# Changing a minibinder against a bacterial NUDIX hydrolase

The site on this bacterial NUDIX hydrolase mixes aromatic and aliphatic side chains with charged ones. A binder must cover the oily parts without leaving nearby charges cut off from both water and a partner.

Target sequence: MFDEEKPLRHAIVAVIEDGDEVLIIERAPMDTWPGYWSSVTGSLEPGETQQHAIARECLEEVGLRVKPVRKLWESITRRAHFVLHWWQCELAGPREVKADPSEVSDYRWIKRDKLNDIELTFSDSRWFYREVYPRVRHDLEPEA

Starting minibinder, 63 residues: MRVLTKEEKLEYYLETMEYFLGQIPYYLKNLKAGDEVQMNVVRDSIEVFLKYAEKYKELKESN

The two are predicted to dock like this:
Amino acid sequence: MFDEEKPLRHAIVAVIEDGDEVLIIERAPMDTWPGYWSSVTGSLEPGETQQHAIARECLEEVGLRVKPVRKLWESITRRAHFVLHWWQCELAGPREVKADPSEVSDYRWIKRDKLNDIELTFSDSRWFYREVYPRVRHDLEPEA
Amino acid sequence: MRVLTKEEKLEYYLETMEYFLGQIPYYLKNLKAGDEVQMNVVRDSIEVFLKYAEKYKELKESN
């Protein structure tokens, strides 16, 4: 039954890192749950690569230049029929956020180990930050 | 900063288990050769499911 509908749509999730800190944003345009926090997200446009979508969305929503480093994860949203493509991204310029207030109402750079403490976030973001990101991060940054 | 009740945590644990288990059939059916990320999704899904089953048991048995 899960393949009963038409093709899944695709979106990126940009996990933007500056050292041991990660950017999270509060979503302004959310209909149901104002104040939800997550990483920068956006739909792919037709013919657009995931790396290009990351660069475009980060510049548009938070005014940041980032370098997509590697793909970390995929997840499927059951309600919206999206495949989310989660990417590690490094900050590639100044860390000053220039948020578009029509899309982003607030932002924080927080320590990576504080991501589990986010209370108002989407279920897939909570699962990623809590269960997936720590596992993938060990693969990316060897222990000293 | 909302604090979840015991019952809200138990429901969250069950939703987490359902979510991770539920995406496995898609990836098993559509897995592309050499796609390490998709293979890791399957592996992570099983591991997360088992972890949350234990968390559910522990919380259910606590005061």
């Amino acid at each position: 039954m899960f393949d009963e509908e038409k093709p899944l749509r695709h979106a990126i999730v940009a996990v933007i890192e500056d050292g041991d800190e990660v950017l999270i944003i509060e979503r302004a345009p959310m209909d149901t749950w104002p104040g939800y926090w997550s990483s920068v997200t956006g739909s792919l446009e037709p013919g657009e690569t995931q790396q290009h979508a990351i660069a475009r969305e980060c510049l548009e929503e938070v005014g940041l230049r980032v370098k997509p480093v590697r793909k970390l994860w995929e997840s499927i949203t059951r309600r919206a029929h999206f495949v989310l493509h989660w990417w590690q991204c490094e900050l590639a310029g100044p860390r000053e956020v220039k948020a578009d207030p029509s899309e982003v109402s607030d932002y924080r750079w927080i320590k990576r180990d504080k991501l589990n403490d986010i209370e108002l976030t989407f279920s897939d973001s909570r699962w990623f930050y809590r269960e997936v990101y720590p596992r993938v991060r060990h693969d990316l940054e060897p222990e000293a | 900063m909302r604090v979840l009740t015991k019952e809200e945590k138990l429901e969250y644990y069950l939703e987490t288990m359902e979510y991770f288990l539920g995406q496995i059939p898609y990836y098993l059916k559509n897995l592309k050769a050499g796609d390490e990320v998709q293979m890791n999704v399957v592996r992570d899904s099983i591991e997360v499911f088992l972890k949350y089953a234990e968390k559910y048991k522990e919380l259910k048995e606590s005061n």

Every structure and binding outcome here is computed rather than measured. Each design is made from, and compared with, the best so far, called the reference. All changes are in the binder.

## Y19F

What does removing this helix 1 hydroxyl do? Computed binding goes down. Neither the starting reference nor this design docks reliably, so contacts cannot explain the drop.

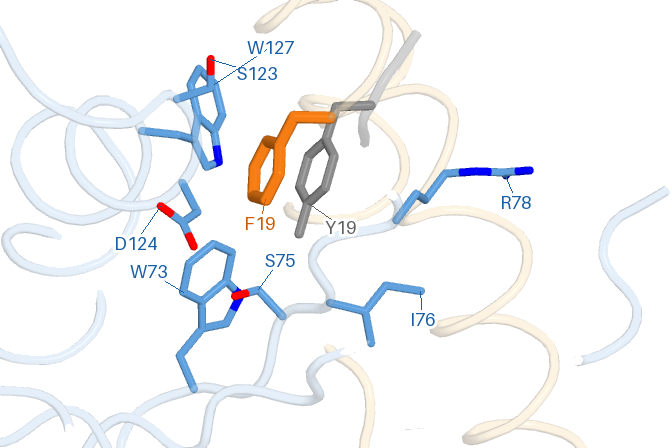
Y19F, with the old side chain gray, the new one orange and target residues, including W73, D124 and W127, blue. These views use one predicted model apiece and draw its polar contacts as dashes; a bond that most other predictions lack is treated as absent in the text.

## E15D

Does a shorter acid in helix 1 matter? It is predicted to be tolerated, without gain. D15 grazes target W127, but the reference, which stays, offers no dependable contacts for comparison.

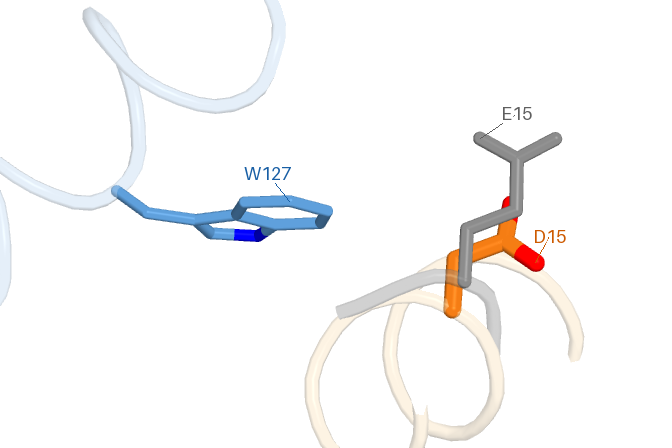
E15D beside target W127.

## Y12F

How does phenylalanine fare earlier in helix 1? The design comes out behind in the prediction. With or without the hydroxyl, placement is too uncertain to show why.

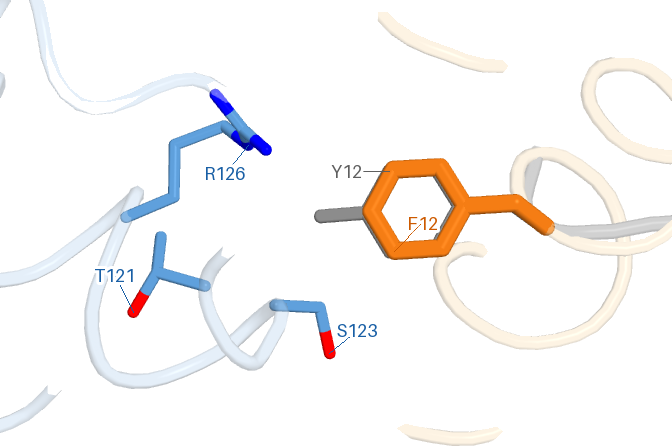
Y12F near target T121, S123 and R126, with the old binder overlaid on the new pose.

## V3G + F20M

What follows from a loop glycine and a helix 1 methionine? The modelled interaction gets weaker. Both changes add flexibility, but no trustworthy contacts implicate either.

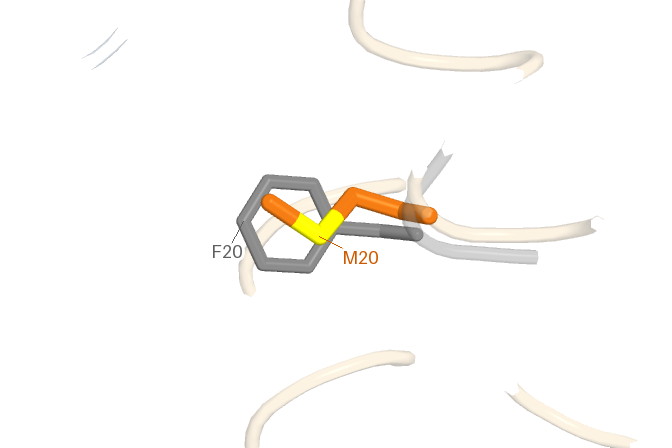
F20M, with the old binder overlaid on the new pose and no target residue close enough to draw.

## V41A

What if this helix 2 side chain shrinks? Computed binding goes up sharply, and the design becomes the reference. The previously unsettled binder now has a defined position, with A41 lightly brushing target W73. Alanine may allow a closer approach than branched valine, and it also favors helices.

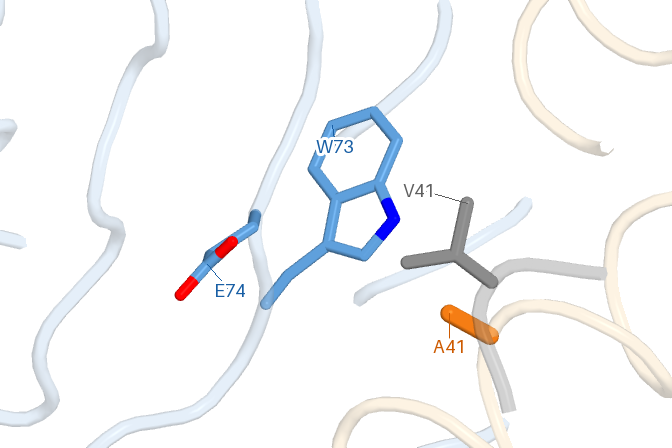
V41A beside target W73 and E74.

## R43Q

What does neutralizing this helix 2 arginine do? It is predicted to be very damaging. R43 has no consistent target partner, yet docking becomes unreliable with glutamine. Direct contacts do not explain this.

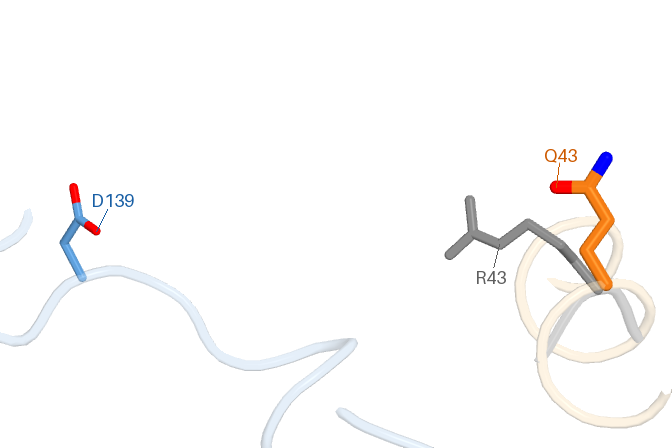
R43Q near target D139.

## V48N

How does a polar amide fare here in helix 2? The modelled interaction gets much weaker. V48 rests against target E131, whereas asparagine leaves placement uncertain. A nonpolar group probably suits the glutamate's carbon stem better.

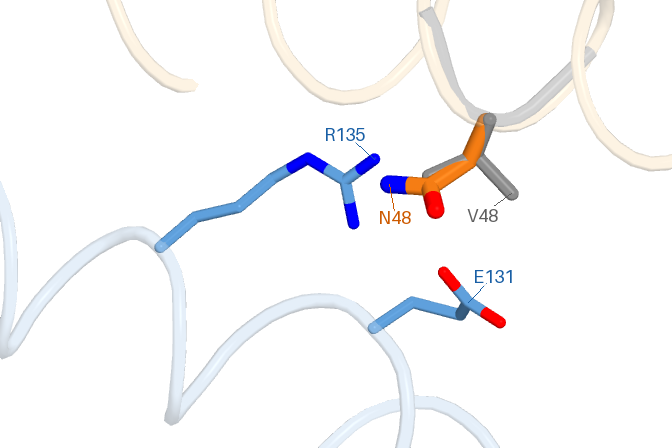
V48N overlaid on the reference pose, near target E131 and R135.

## F20Y + R43S

What happens when helix 1 gains a hydroxyl and helix 2 loses a charge? The design falls far behind in the prediction and no longer docks convincingly. F20 lies against target W127, E131 and V132, where a hydroxyl may fit poorly. However, R43 is also replaced, which was costly before despite its lack of steady contacts.

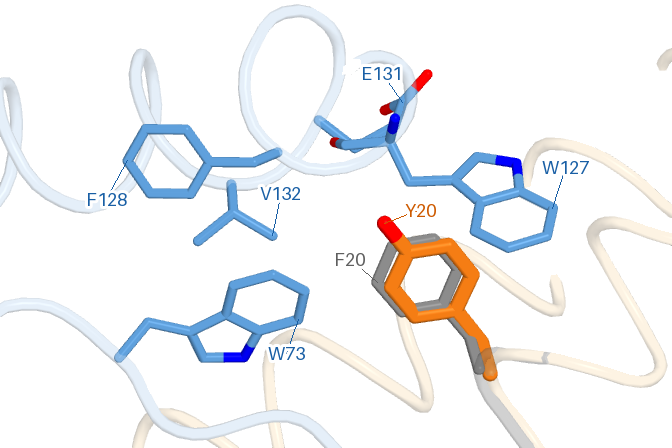
F20Y overlaid on the reference pose, near target W127, E131 and V132.

## Y27F

Does this helix 1 hydroxyl matter? Removing it is expected to reduce affinity greatly. Y27 hydrogen-bonds to target W73 and the backbone of target E74. Phenylalanine cannot, which plausibly explains why the binder's position becomes doubtful.

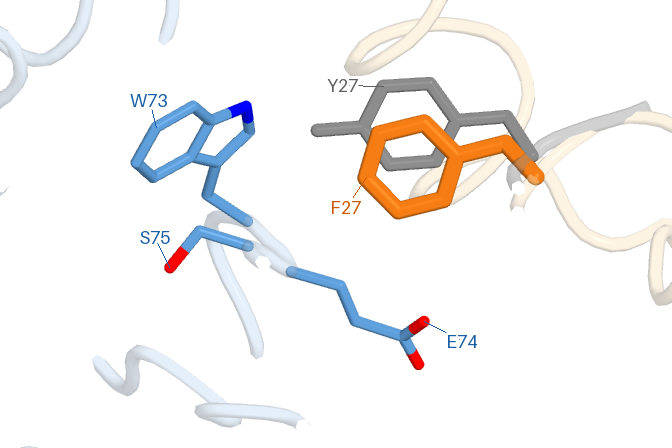
Y27F beside target W73, E74 and S75.

## R2K + E15D

What do these charge-preserving changes do together? Computed binding stays about level, and the reference stands. Like E15, D15 pairs with target R78 and touches target W127. The loop's backbone hydrogen bond from position 2 to target E119 disappears, and binder K51 approaches the likewise positive target R135.

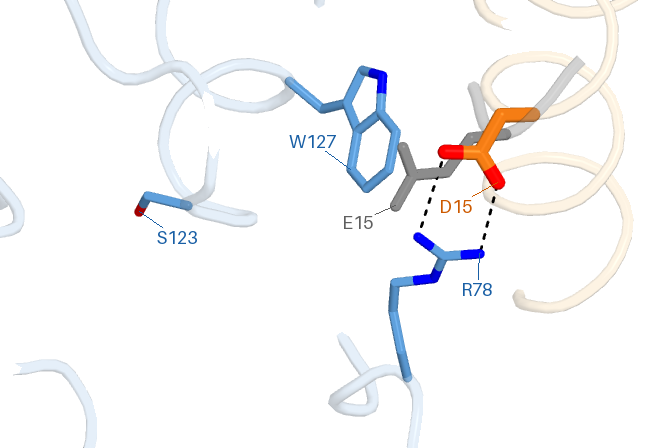
E15D beside target R78, S123 and W127.

## Y19K + D44R

How does a new positive charge on each helix fare? Computed binding drops steeply, and no reliable arrangement remains. Y19 nestles among target W73, R78, D124 and W127, hydrogen-bonding to that aspartate, while binder D44 meets target R135. Losing the ring, facing arginine with arginine, or both could be responsible.

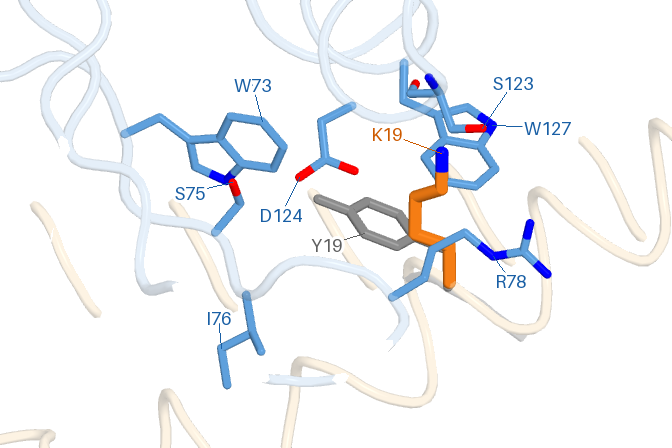
Y19K overlaid on the reference pose, near target W73, R78, D124 and W127.

## F20N + Y52K

What if each helix trades a ring for a polar side chain? The pair is predicted to be severely damaging. F20's packing against target W127, E131 and V132 and Y52's hydrogen bond to target E131 give way to uncertain docking. Either loss could matter.

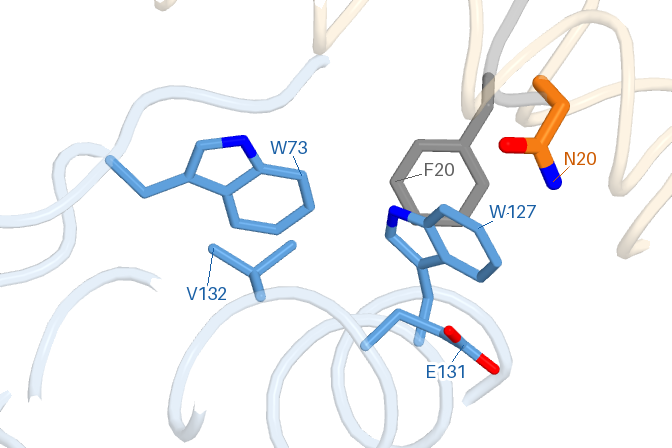
F20N near target W73, W127, E131 and V132.

## E15D

How does the shorter acid do alone, now that A41 is present? It comes out far behind in the prediction. E15 forms a salt bridge with target R78 and touches target W127, while this design cannot be placed reliably. Shorter reach is a doubtful explanation, since aspartate keeps those contacts alongside R2K and is tolerated in the starting binder.

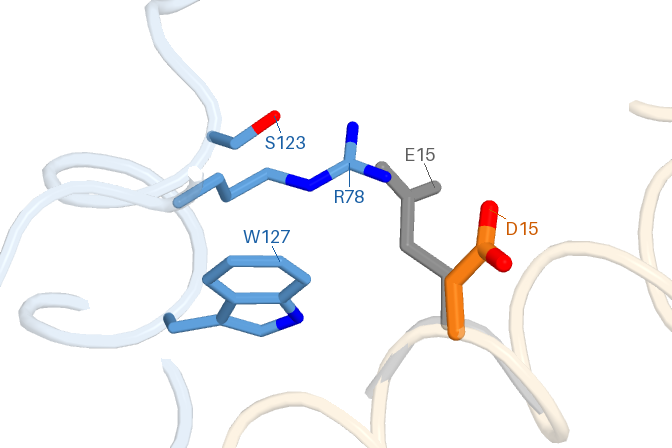
E15D overlaid on the reference pose, near target R78 and W127.

## Y19N

What does a small amide do at position 19? The modelled interaction weakens greatly, and docking becomes ambiguous. Asparagine probably cannot fill tyrosine's space between target W73, R78 and W127 while reaching target D124. The earlier setback with phenylalanine suggests that the hydroxyl matters too.

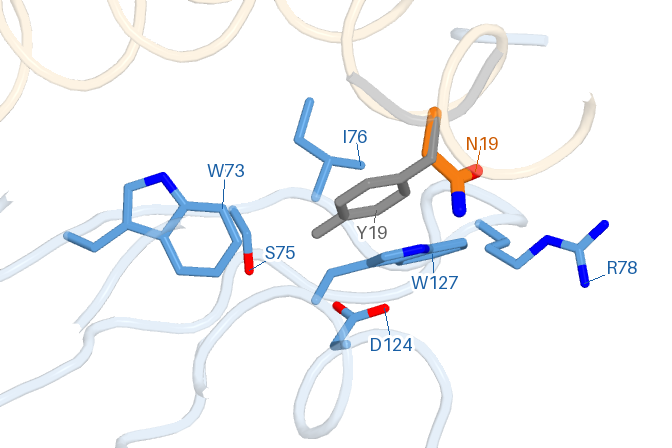
Y19N overlaid on the reference pose, near target W73, R78, D124 and W127.

## D44I

What if this helix 2 acid becomes hydrophobic? The change is expected to enhance affinity greatly, and joins V41A in the reference. Like aspartate, isoleucine lies against target R135. Elsewhere, binder F20 gains packing with target W73, and binder Y26 and Y27 with target E74, while binder Y12 leaves target W127. An oily side chain may be easier to bury here than an acid, even beside arginine.

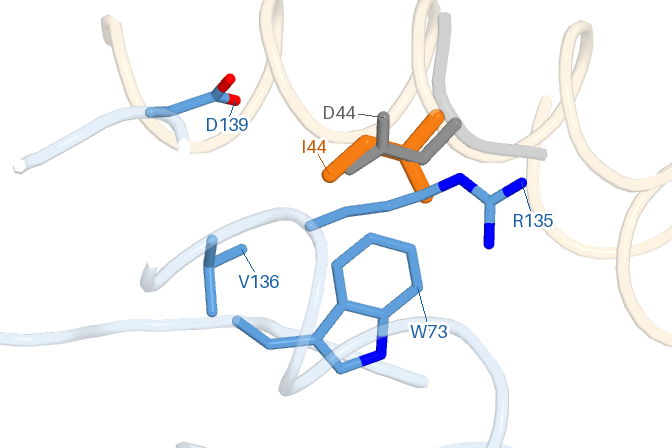
D44I near target W73, R135, V136 and D139.

## Y26L

How does leucine compare with this helix 1 tyrosine? Computed binding goes down. Y26 touches target L8, E74, I76 and V83 and hydrogen-bonds to the glutamate. Leucine retains only target I76, suggesting that it covers too little of this patch.

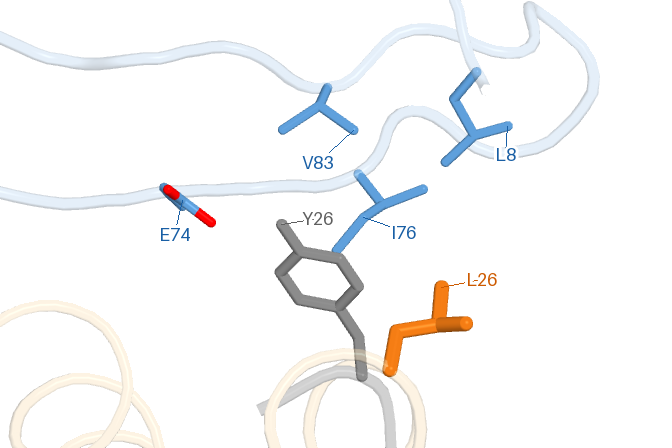
Y26L beside target L8, E74, I76 and V83.

## Y12E + P25E

What do two new glutamates in helix 1 bring? They are predicted to be advantageous, and both enter the reference. Y12 touches target R126 and hydrogen-bonds to target R130, whereas E12 forms a salt bridge with the latter. Position 25 has no lasting target contact either way, though removing proline may steady the helix.

Binder Y27 gains packing and a hydrogen bond at target S75, the bond going to its backbone, and binder V37 meets target E74. Meanwhile, binder F20 parts from target W73, and binder Y26 from target E74. Neither change can be credited alone.

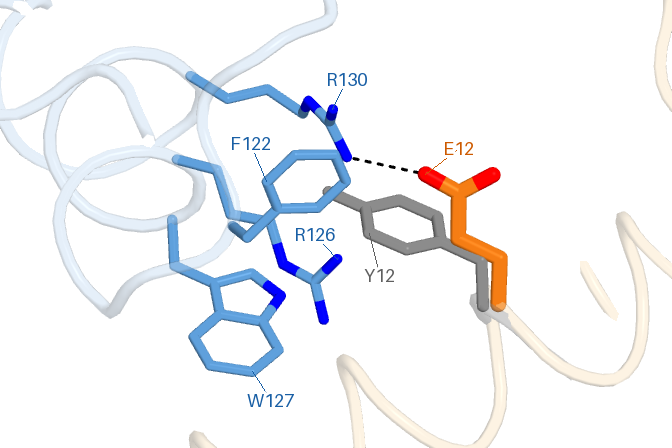
Y12E near target R126, W127 and R130.

## V41A + D44I + Y12E + P25E

The best design overall carries these four changes and comes out far ahead of the start in the prediction, with a confidently modelled interface.

Final sequence: MRVLTKEEKLEEYLETMEYFLGQIEYYLKNLKAGDEVQMNAVRISIEVFLKYAEKYKELKESN

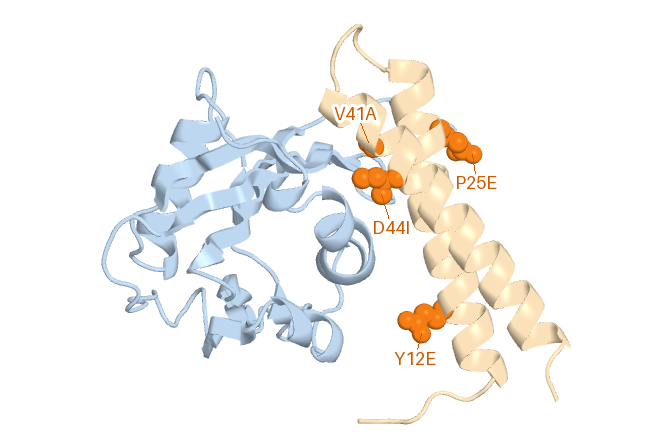
The final complex, with the target pale blue, the binder pale orange and the side chains changed from the start as orange spheres.

## What this target wants from a binder

The predictions favor an aromatic face on helix 1: Y19 against target R78, D124 and W127, F20 against target W127 and V132, Y26 over target L8 and I76, and Y27 hydrogen-bonding along the target strand at E74 and S75. On helix 2 they favor small A41 beside target W73, hydrophobic I44 against target W73 and R135, and nonpolar V48 against target E131.

Around this core, the model places complementary polar groups. Binder E12, E15 and E47 pair with target arginines, while binder K51 and Y52 engage target E131, though of these only E15 is changed in isolation.

The predictions argue against shrinking the rings at positions 19 and 26, removing the hydroxyls at 19 and 27, restoring valine at 41 or aspartate at 44, and putting an amide at 48. They also favor keeping E15 and R43, although the contacts do not fully explain why.